The target is antibiotic biosynthesis monooxygenase from Cystobacterineae.

Target sequence: MSDERVEMTAFITAKPGKEVEIKAALNKLVAETVKEPGCILFRILEDLENPGRFVLWEIFQNRDALRVHMEKEHTRDYFSLGLTAGTQVMKLKTV

Starting nanobody, numbered sequentially along the chain: DVQLVESGGGLVQAGGSLRLSCAASGFISSYDTLYWGRQAPGKGREWVSDISLKYGYIYYASSVKGRFTISRDNAKNTLYLQMNNLKPEDTALYYCVKRGYDGYEEYDVWGQGTQVTVSS

Here is the predicted structure of the unmutated complex.
Amino acid sequence: MSDERVEMTAFITAKPGKEVEIKAALNKLVAETVKEPGCILFRILEDLENPGRFVLWEIFQNRDALRVHMEKEHTRDYFSLGLTAGTQVMKLKTV
Amino acid sequence: DVQLVESGGGLVQAGGSLRLSCAASGFISSYDTLYWGRQAPGKGREWVSDISLKYGYIYYASSVKGRFTISRDNAKNTLYLQMNNLKPEDTALYYCVKRGYDGYEEYDVWGQGTQVTVSS
């Protein structure tokens, strides 16, 4: 049962010159995502030494909860803004 | 499935202009992002410009800002890149790309590319 959760870290790099805009967009994404019943954790952190680089830590109840999150307007809007130079994902499990 | 077909490349002298087209077929959501990338000989792929399909938000790499203009025709599912004041360093294979996501993981669909060669 505990292994059905979906946990990941996304490493997000802003496009040059879009660091302020992406921070605002990510904060909005967090504010809406934490309201989702299937969201266990959704936190954004900025790299202190490399402004415009972020770590997003996500935990959803299961794969269906993640699918629902990806279909939400607030999530689709975030991706549609096109503010990222890149996003790399590390999928995680509890040790 | 989505297919992307680029056209409009060619040989042009420095200072000249070209207009690239990317015809997209298959389903493209207003939440998807389309962009132009390029790869010069002996170099990695470089992002050039993109446009948000829902909001029309536009971004340019600093190397092309002020010289290149991205646009689209929503009715024809076609992306354009107007390239003015071309320089030899703009010589590259130019790709149309659709960026999607599987979860947060990036998933790109690439066209075959169209060659742009800028002579001095």
């Amino acid at each position: 049962m505990s292994d059905e959760r979906v946990e990941m870290t996304a490493f997000i790099t802003a496009k040059p010159g879009k660091e302020v805009e992406i921070k605002a967009a990510l904060n909005k994404l967090v504010a809406e995502t934490v309201k989702e019943p299937g969201c266990i954790l959704f936190r954004i952190l900025e790299d202190l030494e490399n402004p415009g680089r972020f770590v997003l830590w996500e935990i959803f109840q299961n794969r269906d909860a993640l699918r629902v999150h990806m279909e939400k307007e607030h999530t689709r809007d975030y991706f549609s803004l096109g503010l990222t130079a890149g996003t790399q994902v590390m999928k995680l499990k509890t040790v | 499935d989505v297919q992307l077909v680029e056209s409009g490349g060619g040989l042009v002298q420095a200072g000249g202009s070209l207009r690239l087209s990317c015809a997209a077929s298959g389903f493209i959501s207003s939440y998807d992002t389309l962009y132009w990338g390029r790869q010069a000989p002996g170099k990695g792929r470089e992002w050039v410009s993109d446009i948000s399909l829902k909001y029309g938000y536009i971004y340019y790499a600093s190397s092309v800002k002020g010289r290149f203009t991205i646009s689209r025709d929503n009715a024809k599912n076609t992306l354009y890149l107007q390239m003015n004041n071309l320089k030899p360093e703009d010589t590259a294979l130019y790709y149309c790309v659709k960026r999607g996501y599987d979860g947060y993981e990036e998933y790109d669909v690439w066209g075959q590319g169209t060659q742009v060669t800028v002579s001095s």

All structures and binding changes here are computed predictions, not experimental observations.

## Candidate 1

With Y55→F + Y104→F, the binder likely ranks far below the starting design. Each mutation removes a hydroxyl from a hydrogen-bonding tyrosine: Y55 in CDR2 bonds to target D77, while Y104 in CDR3 bonds to target H69 and nestles among target F42, L56, E58, M70 and F79. The mutant has no reliable predicted placement, and neither mutation can be blamed separately. The starting design remains the current lead.

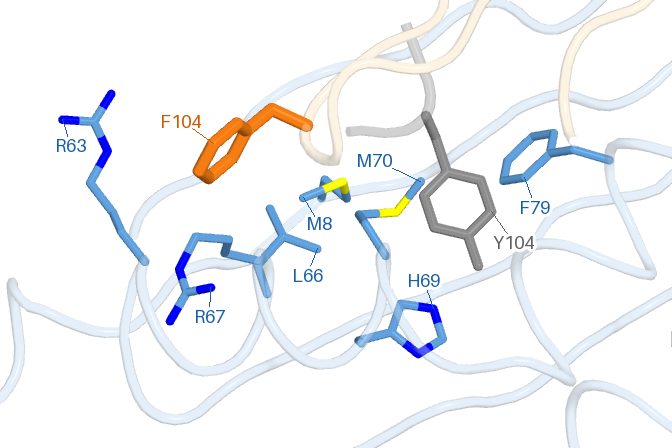
Y104→F is overlaid on the earlier pose near target H69, M70 and F79, with the old side chain gray, the new one orange and target residues blue. Dashes in these pictures mark polar contacts in a single prediction; the text follows the consensus of the predictions, so the two can differ.

## Candidate 2

The Y31→D + Y59→W mutant is expected to bind far less avidly than the current lead. Y31 in CDR1 hydrogen-bonds to target E73 and leans against target R76, while Y59 in CDR2 lies along target K15 and K18. The new contacts are uncertain, but aspartate may be repelled by the nearby target acids, or tryptophan may fit poorly beside the lysines.

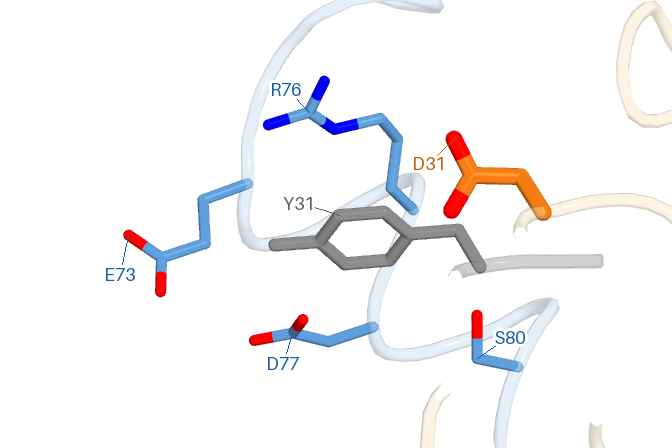
Y31→D is shown with target E73, R76, D77 and S80.

## Candidate 3

If S30→D + S52→T is applied, binding is predicted to go up. In CDR1, S30 has no lasting contact, whereas D30 grazes target R76 and S80, placing a negative charge near the arginine. In CDR2, T52 keeps serine's hydrogen bond to the backbone of target S80 and also presses against that residue, as binder K54 now does.

Threonine's extra methyl may tighten the fit, and aspartate may add attraction, though their contributions are not separated. Both mutations are carried forward in the current lead.

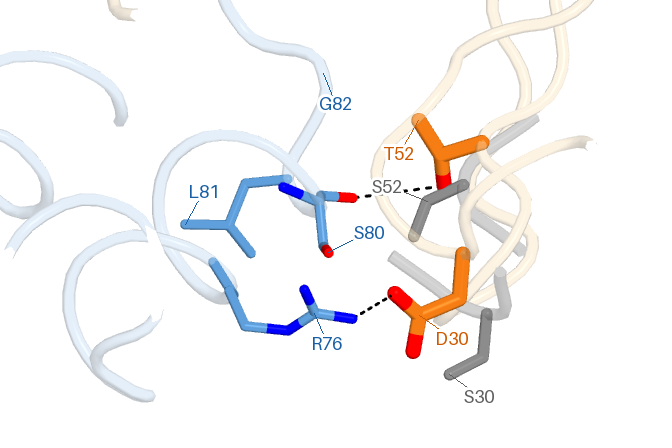
S30→D + S52→T is shown with target R76, S80, L81 and G82.

## Candidate 4

With Y55→F + I58→T, the binder likely ranks far below the current lead. In CDR2, Y55 hydrogen-bonds to target D77 and rests against target S80, while I58 makes no persistent contact. The mutant's binding mode is unresolved. A smaller, polar residue at 58 might weaken the loop's internal support, but the pair does not isolate either effect.

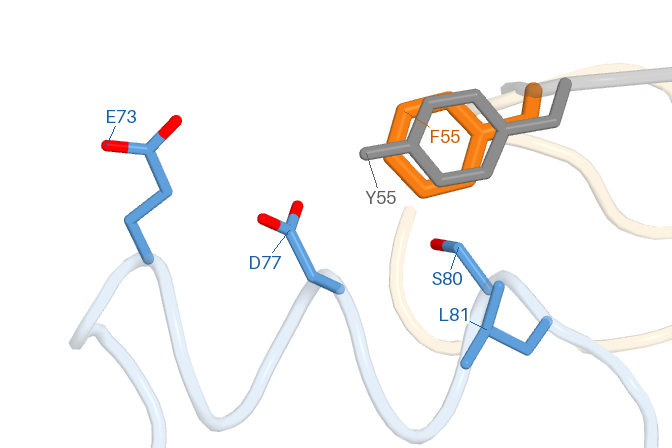
Y55→F appears beside target E73, D77, S80 and L81.

## Candidate 5

The Y31→L + K54→N mutant is predicted to bind much less avidly than the current lead. Leucine replaces the ring lying against target R76, and asparagine removes the CDR2 charge that forms a salt bridge with target E73. No dependable complex emerges, and either the lost aromatic surface or the lost charge could be responsible.

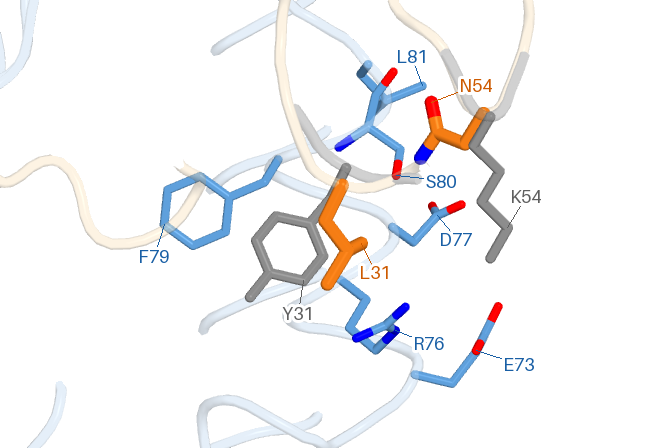
Y31→L + K54→N is overlaid on the earlier pose near target E73, R76, D77 and S80.

## Candidate 6

If Y55→G + E106→D is applied, binding is expected to drop sharply. Glycine strips away the side chain that meets target D77 and S80. In CDR3, E106 lies against target G86 and T87 and hydrogen-bonds to the latter's backbone. Aspartate keeps the charge but may be too short for that bond, although the mutant's geometry is too uncertain to tell.

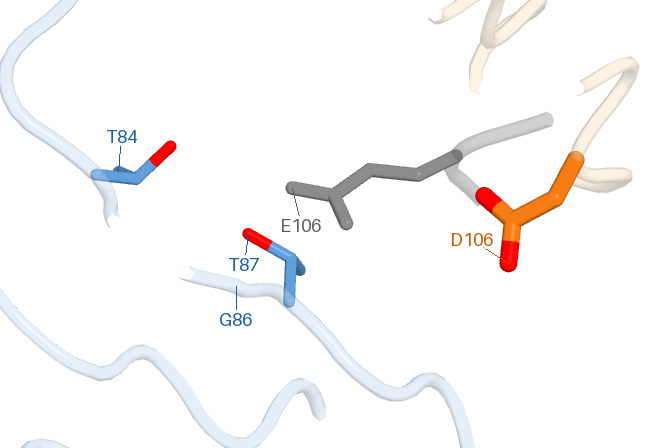
E106→D is shown with target T84, G86 and T87.

## Candidate 7

With Y59→N + Y104→L, the binder likely falls far behind the current lead. Y59 rests against target K15, and Y104 occupies a largely hydrophobic pocket lined by target L56, E58, H69, M70 and F79. Leucine is hydrophobic too, but lacks the flat ring and the hydroxyl for bonding to target H69. Losing either tyrosine could explain why the mutant finds no clear placement.

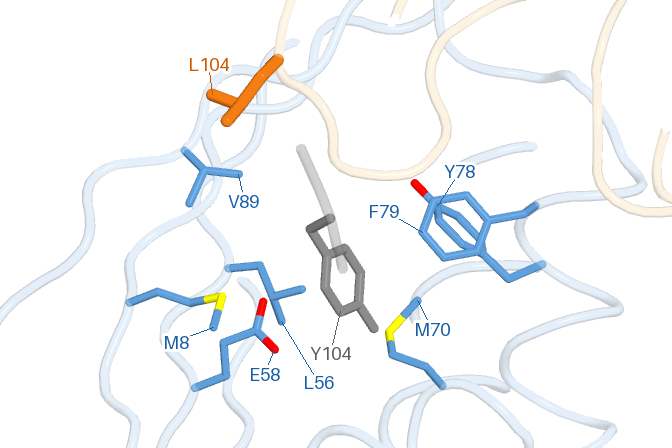
Y104→L is overlaid on the earlier pose among target L56, E58, M70 and F79.

## Candidate 8

The D50→Y + K54→N mutant is expected to bind far more weakly than the current lead. Both CDR2 positions form salt bridges, D50 with target K15 and K54 with target E73. Neutral replacements cannot keep these pairings, so lost charge complementarity is a plausible cause, perhaps compounded by tyrosine's bulk. The new contacts cannot be assigned.

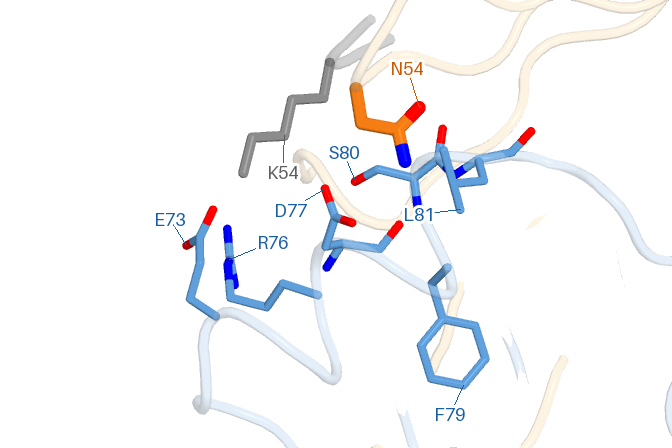
K54→N is overlaid on the earlier pose near target E73, D77 and S80.

## Candidate 9

If T52→N + Y57→R is applied, predicted binding goes down steeply. In CDR2, T52 sits snugly at target S80, and Y57 contacts target L81. Asparagine may not reproduce threonine's compact hydrogen-bonding fit, and charged arginine may be a poor neighbor for leucine. There is no trustworthy mutant structure to decide between these explanations.

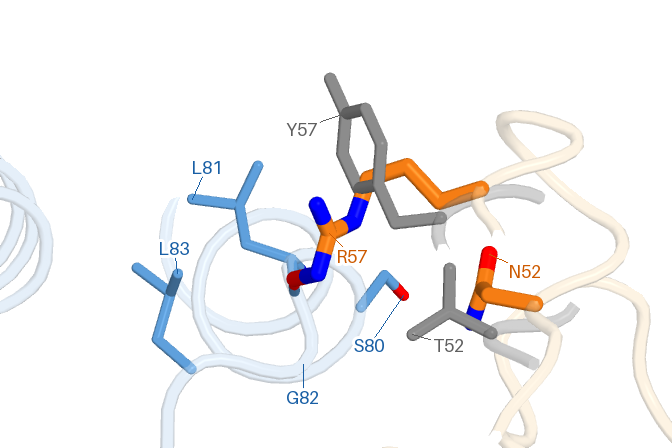
T52→N + Y57→R is shown with target S80, L81, G82 and L83.

## Candidate 10

With Y57→F + Y101→H, the binder likely ranks far beneath the current lead. Y57 meets target L81, while Y101 in CDR3 lies against target F79. Both replacements keep a ring, yet the complex becomes uncertain. The smaller, more polar histidine may cover target F79 poorly, or the hydroxyl at binder position 57 may matter more than its present contact suggests.

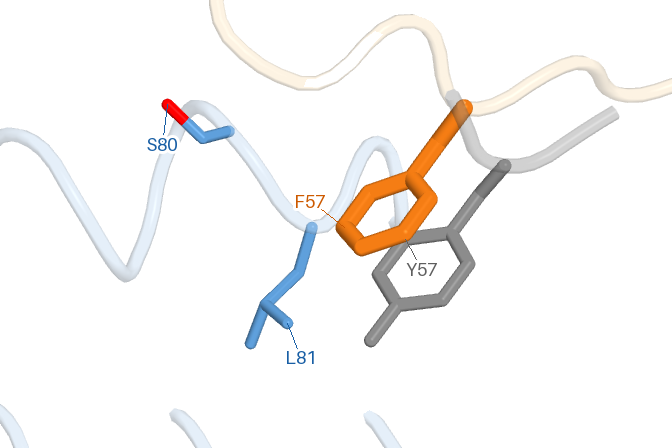
Y57→F appears beside target S80 and L81.

## Candidate 11

The Y59→A + G103→M mutant is predicted to bind less avidly than the current lead. Alanine gives up the contact with target K15. In CDR3, G103 only brushes target M70 and F79, whereas methionine reaches target L66 and R67. That added surface may fail to repay the lost tyrosine, or replacing a flexible glycine may carry its own cost.

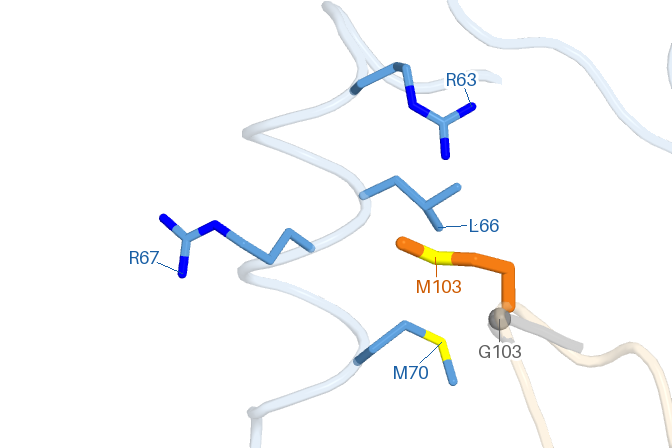
G103→M is shown with target R63, L66, R67 and M70.

## Candidate 12

If I28→T + Y55→R is applied, binding is expected to go down. Position 28 in CDR1 has no stable contact before or after. R55 trades tyrosine's hydrogen bond to target D77 for a salt bridge and also hydrogen-bonds to target S80, while binder E105 gains contact with target V89.

However, binder T52 and K54 both lose their hold on target S80, including the backbone hydrogen bond. The arginine's attractive contacts may come at its neighbors' expense.

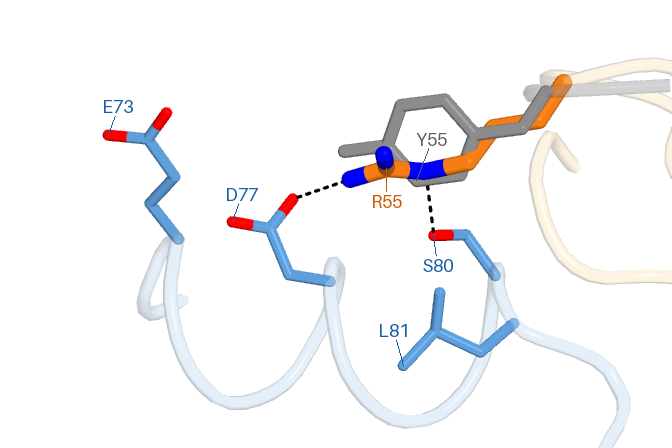
Y55→R is shown with target E73, D77, S80 and L81.

## Candidate 13

With Y55→M + Y101→I, the binder likely ranks far lower than the current lead. Y55 engages target D77 and S80, and Y101 covers target F79. The replacements are hydrophobic, but no convincing arrangement is predicted for them. This target helix may favor flat aromatic surfaces at one or both positions.

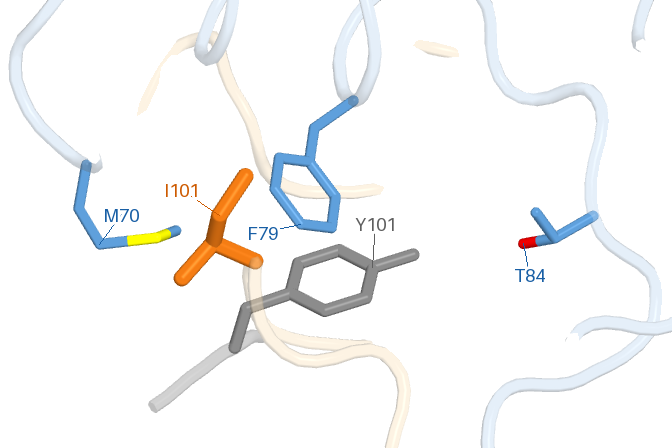
Y101→I is overlaid on the earlier pose near target M70, F79 and T84.

## Candidate 14

The Y59→W + Y104→L mutant is expected to bind much less avidly than the current lead. Tryptophan enlarges the ring beside target K15, while leucine removes the pocket's ring and its hydrogen bond to target H69. The resulting contacts are undetermined. Each mutation has now fared badly with different partners, which casts suspicion on both without isolating either.

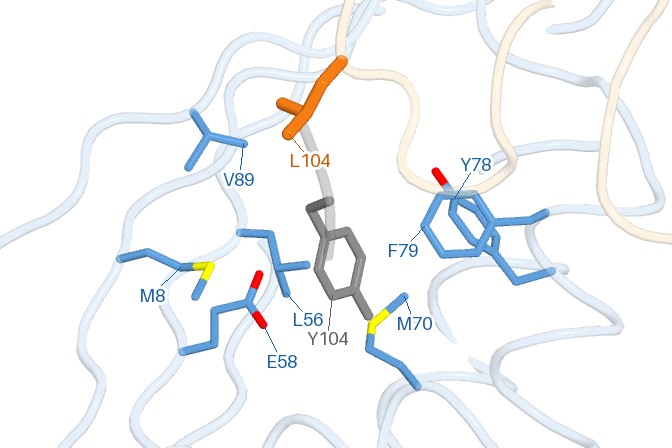
Y104→L is superimposed on the earlier pose with target L56, E58, M70 and F79.

## Candidate 15

If T33→I + Y55→F is applied, binding is predicted to go up. In CDR1, T33 has no sustained contact, whereas I33 lightly meets target F79 and G82. F55 gives up the hydrogen bond to target D77 but lies across target D77, S80 and L81. Binder E105 also gains contact with target V89. Better nonpolar packing around the helix end may explain the gain, and both mutations join the current lead.

Y55→F also appears in candidates 1 and 4. Since its hydroxyl is dispensable here, those losses may stem from Y104→F and I58→T, or F55 may need I33 alongside it.

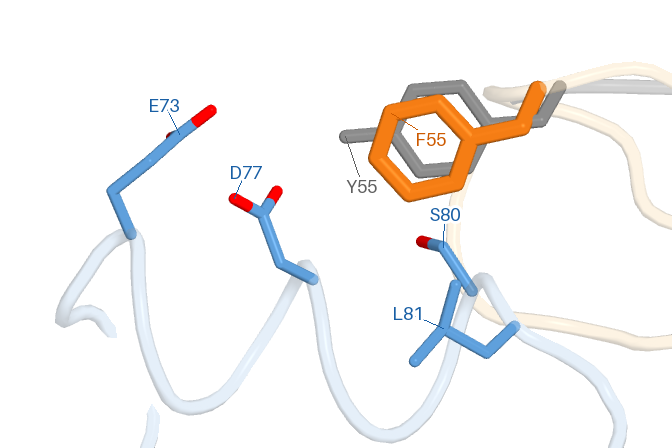
Y55→F is shown with target E73, D77, S80 and L81.

## Candidate 16

With K54→H + R99→W, the binder likely ranks far below the current lead. K54 now forms salt bridges with target E73 and D77, and R99 in CDR3 hydrogen-bonds to the backbone of target A85. The mutant cannot be placed reliably. Shorter, mostly neutral histidine probably serves those acids poorly, and bulky tryptophan may not preserve the backbone bond.

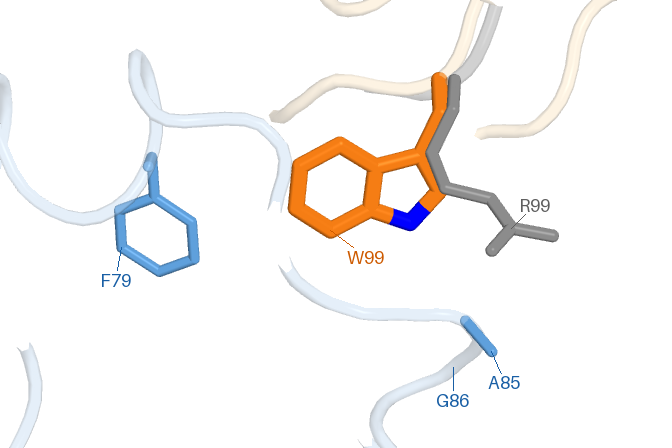
R99→W is overlaid on the earlier pose near target F79, A85 and G86.

## What the target favors

The best design is candidate 15, carrying S30→D + T33→I + S52→T + Y55→F. It is predicted to bind far better than the starting design, with moderate confidence in its modelled interface.

Final sequence: DVQLVESGGGLVQAGGSLRLSCAASGFISDYDILYWGRQAPGKGREWVSDITLKFGYIYYASSVKGRFTISRDNAKNTLYLQMNNLKPEDTALYYCVKRGYDGYEEYDVWGQGTQVTVSS

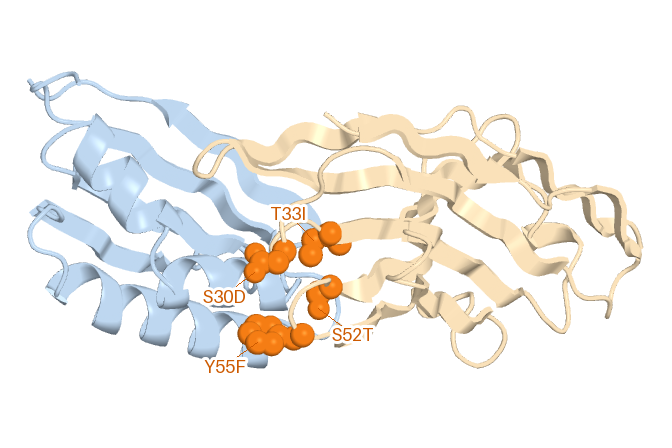
The whole final complex shows the target in pale blue and the binder in pale orange, with side chains that differ from the start as orange spheres.

The predictions favor a close fit along the target helix from E73 to L81. On the binder, that means a compact hydrogen-bonding threonine at 52, aromatic rings at 31, 55, 57 and 101, and possibly a nonpolar side chain at 33. Binder Y104 supplies both ring and hydroxyl to the pocket at target H69, while long polar side chains at binder 99 and 106 reach the backbone of target A85 and T87.

Matching charges complete the modelled interface. Binder D30 pairs with target R76, binder K54 with target E73 and D77, and binder E105 with target K91. Target K15 is held by binder D50 and flanked by binder W47 and Y59.

Because all mutations come in pairs, preferences at single positions remain inferences. The predictions argue against neutralizing binder positions 50 and 54, replacing interface rings with nonaromatic side chains, or assuming that a noncontacting residue such as binder I58 is free to change. They favor modest additions of packing that preserve the salt bridges and the hydrogen bond to the backbone of target S80.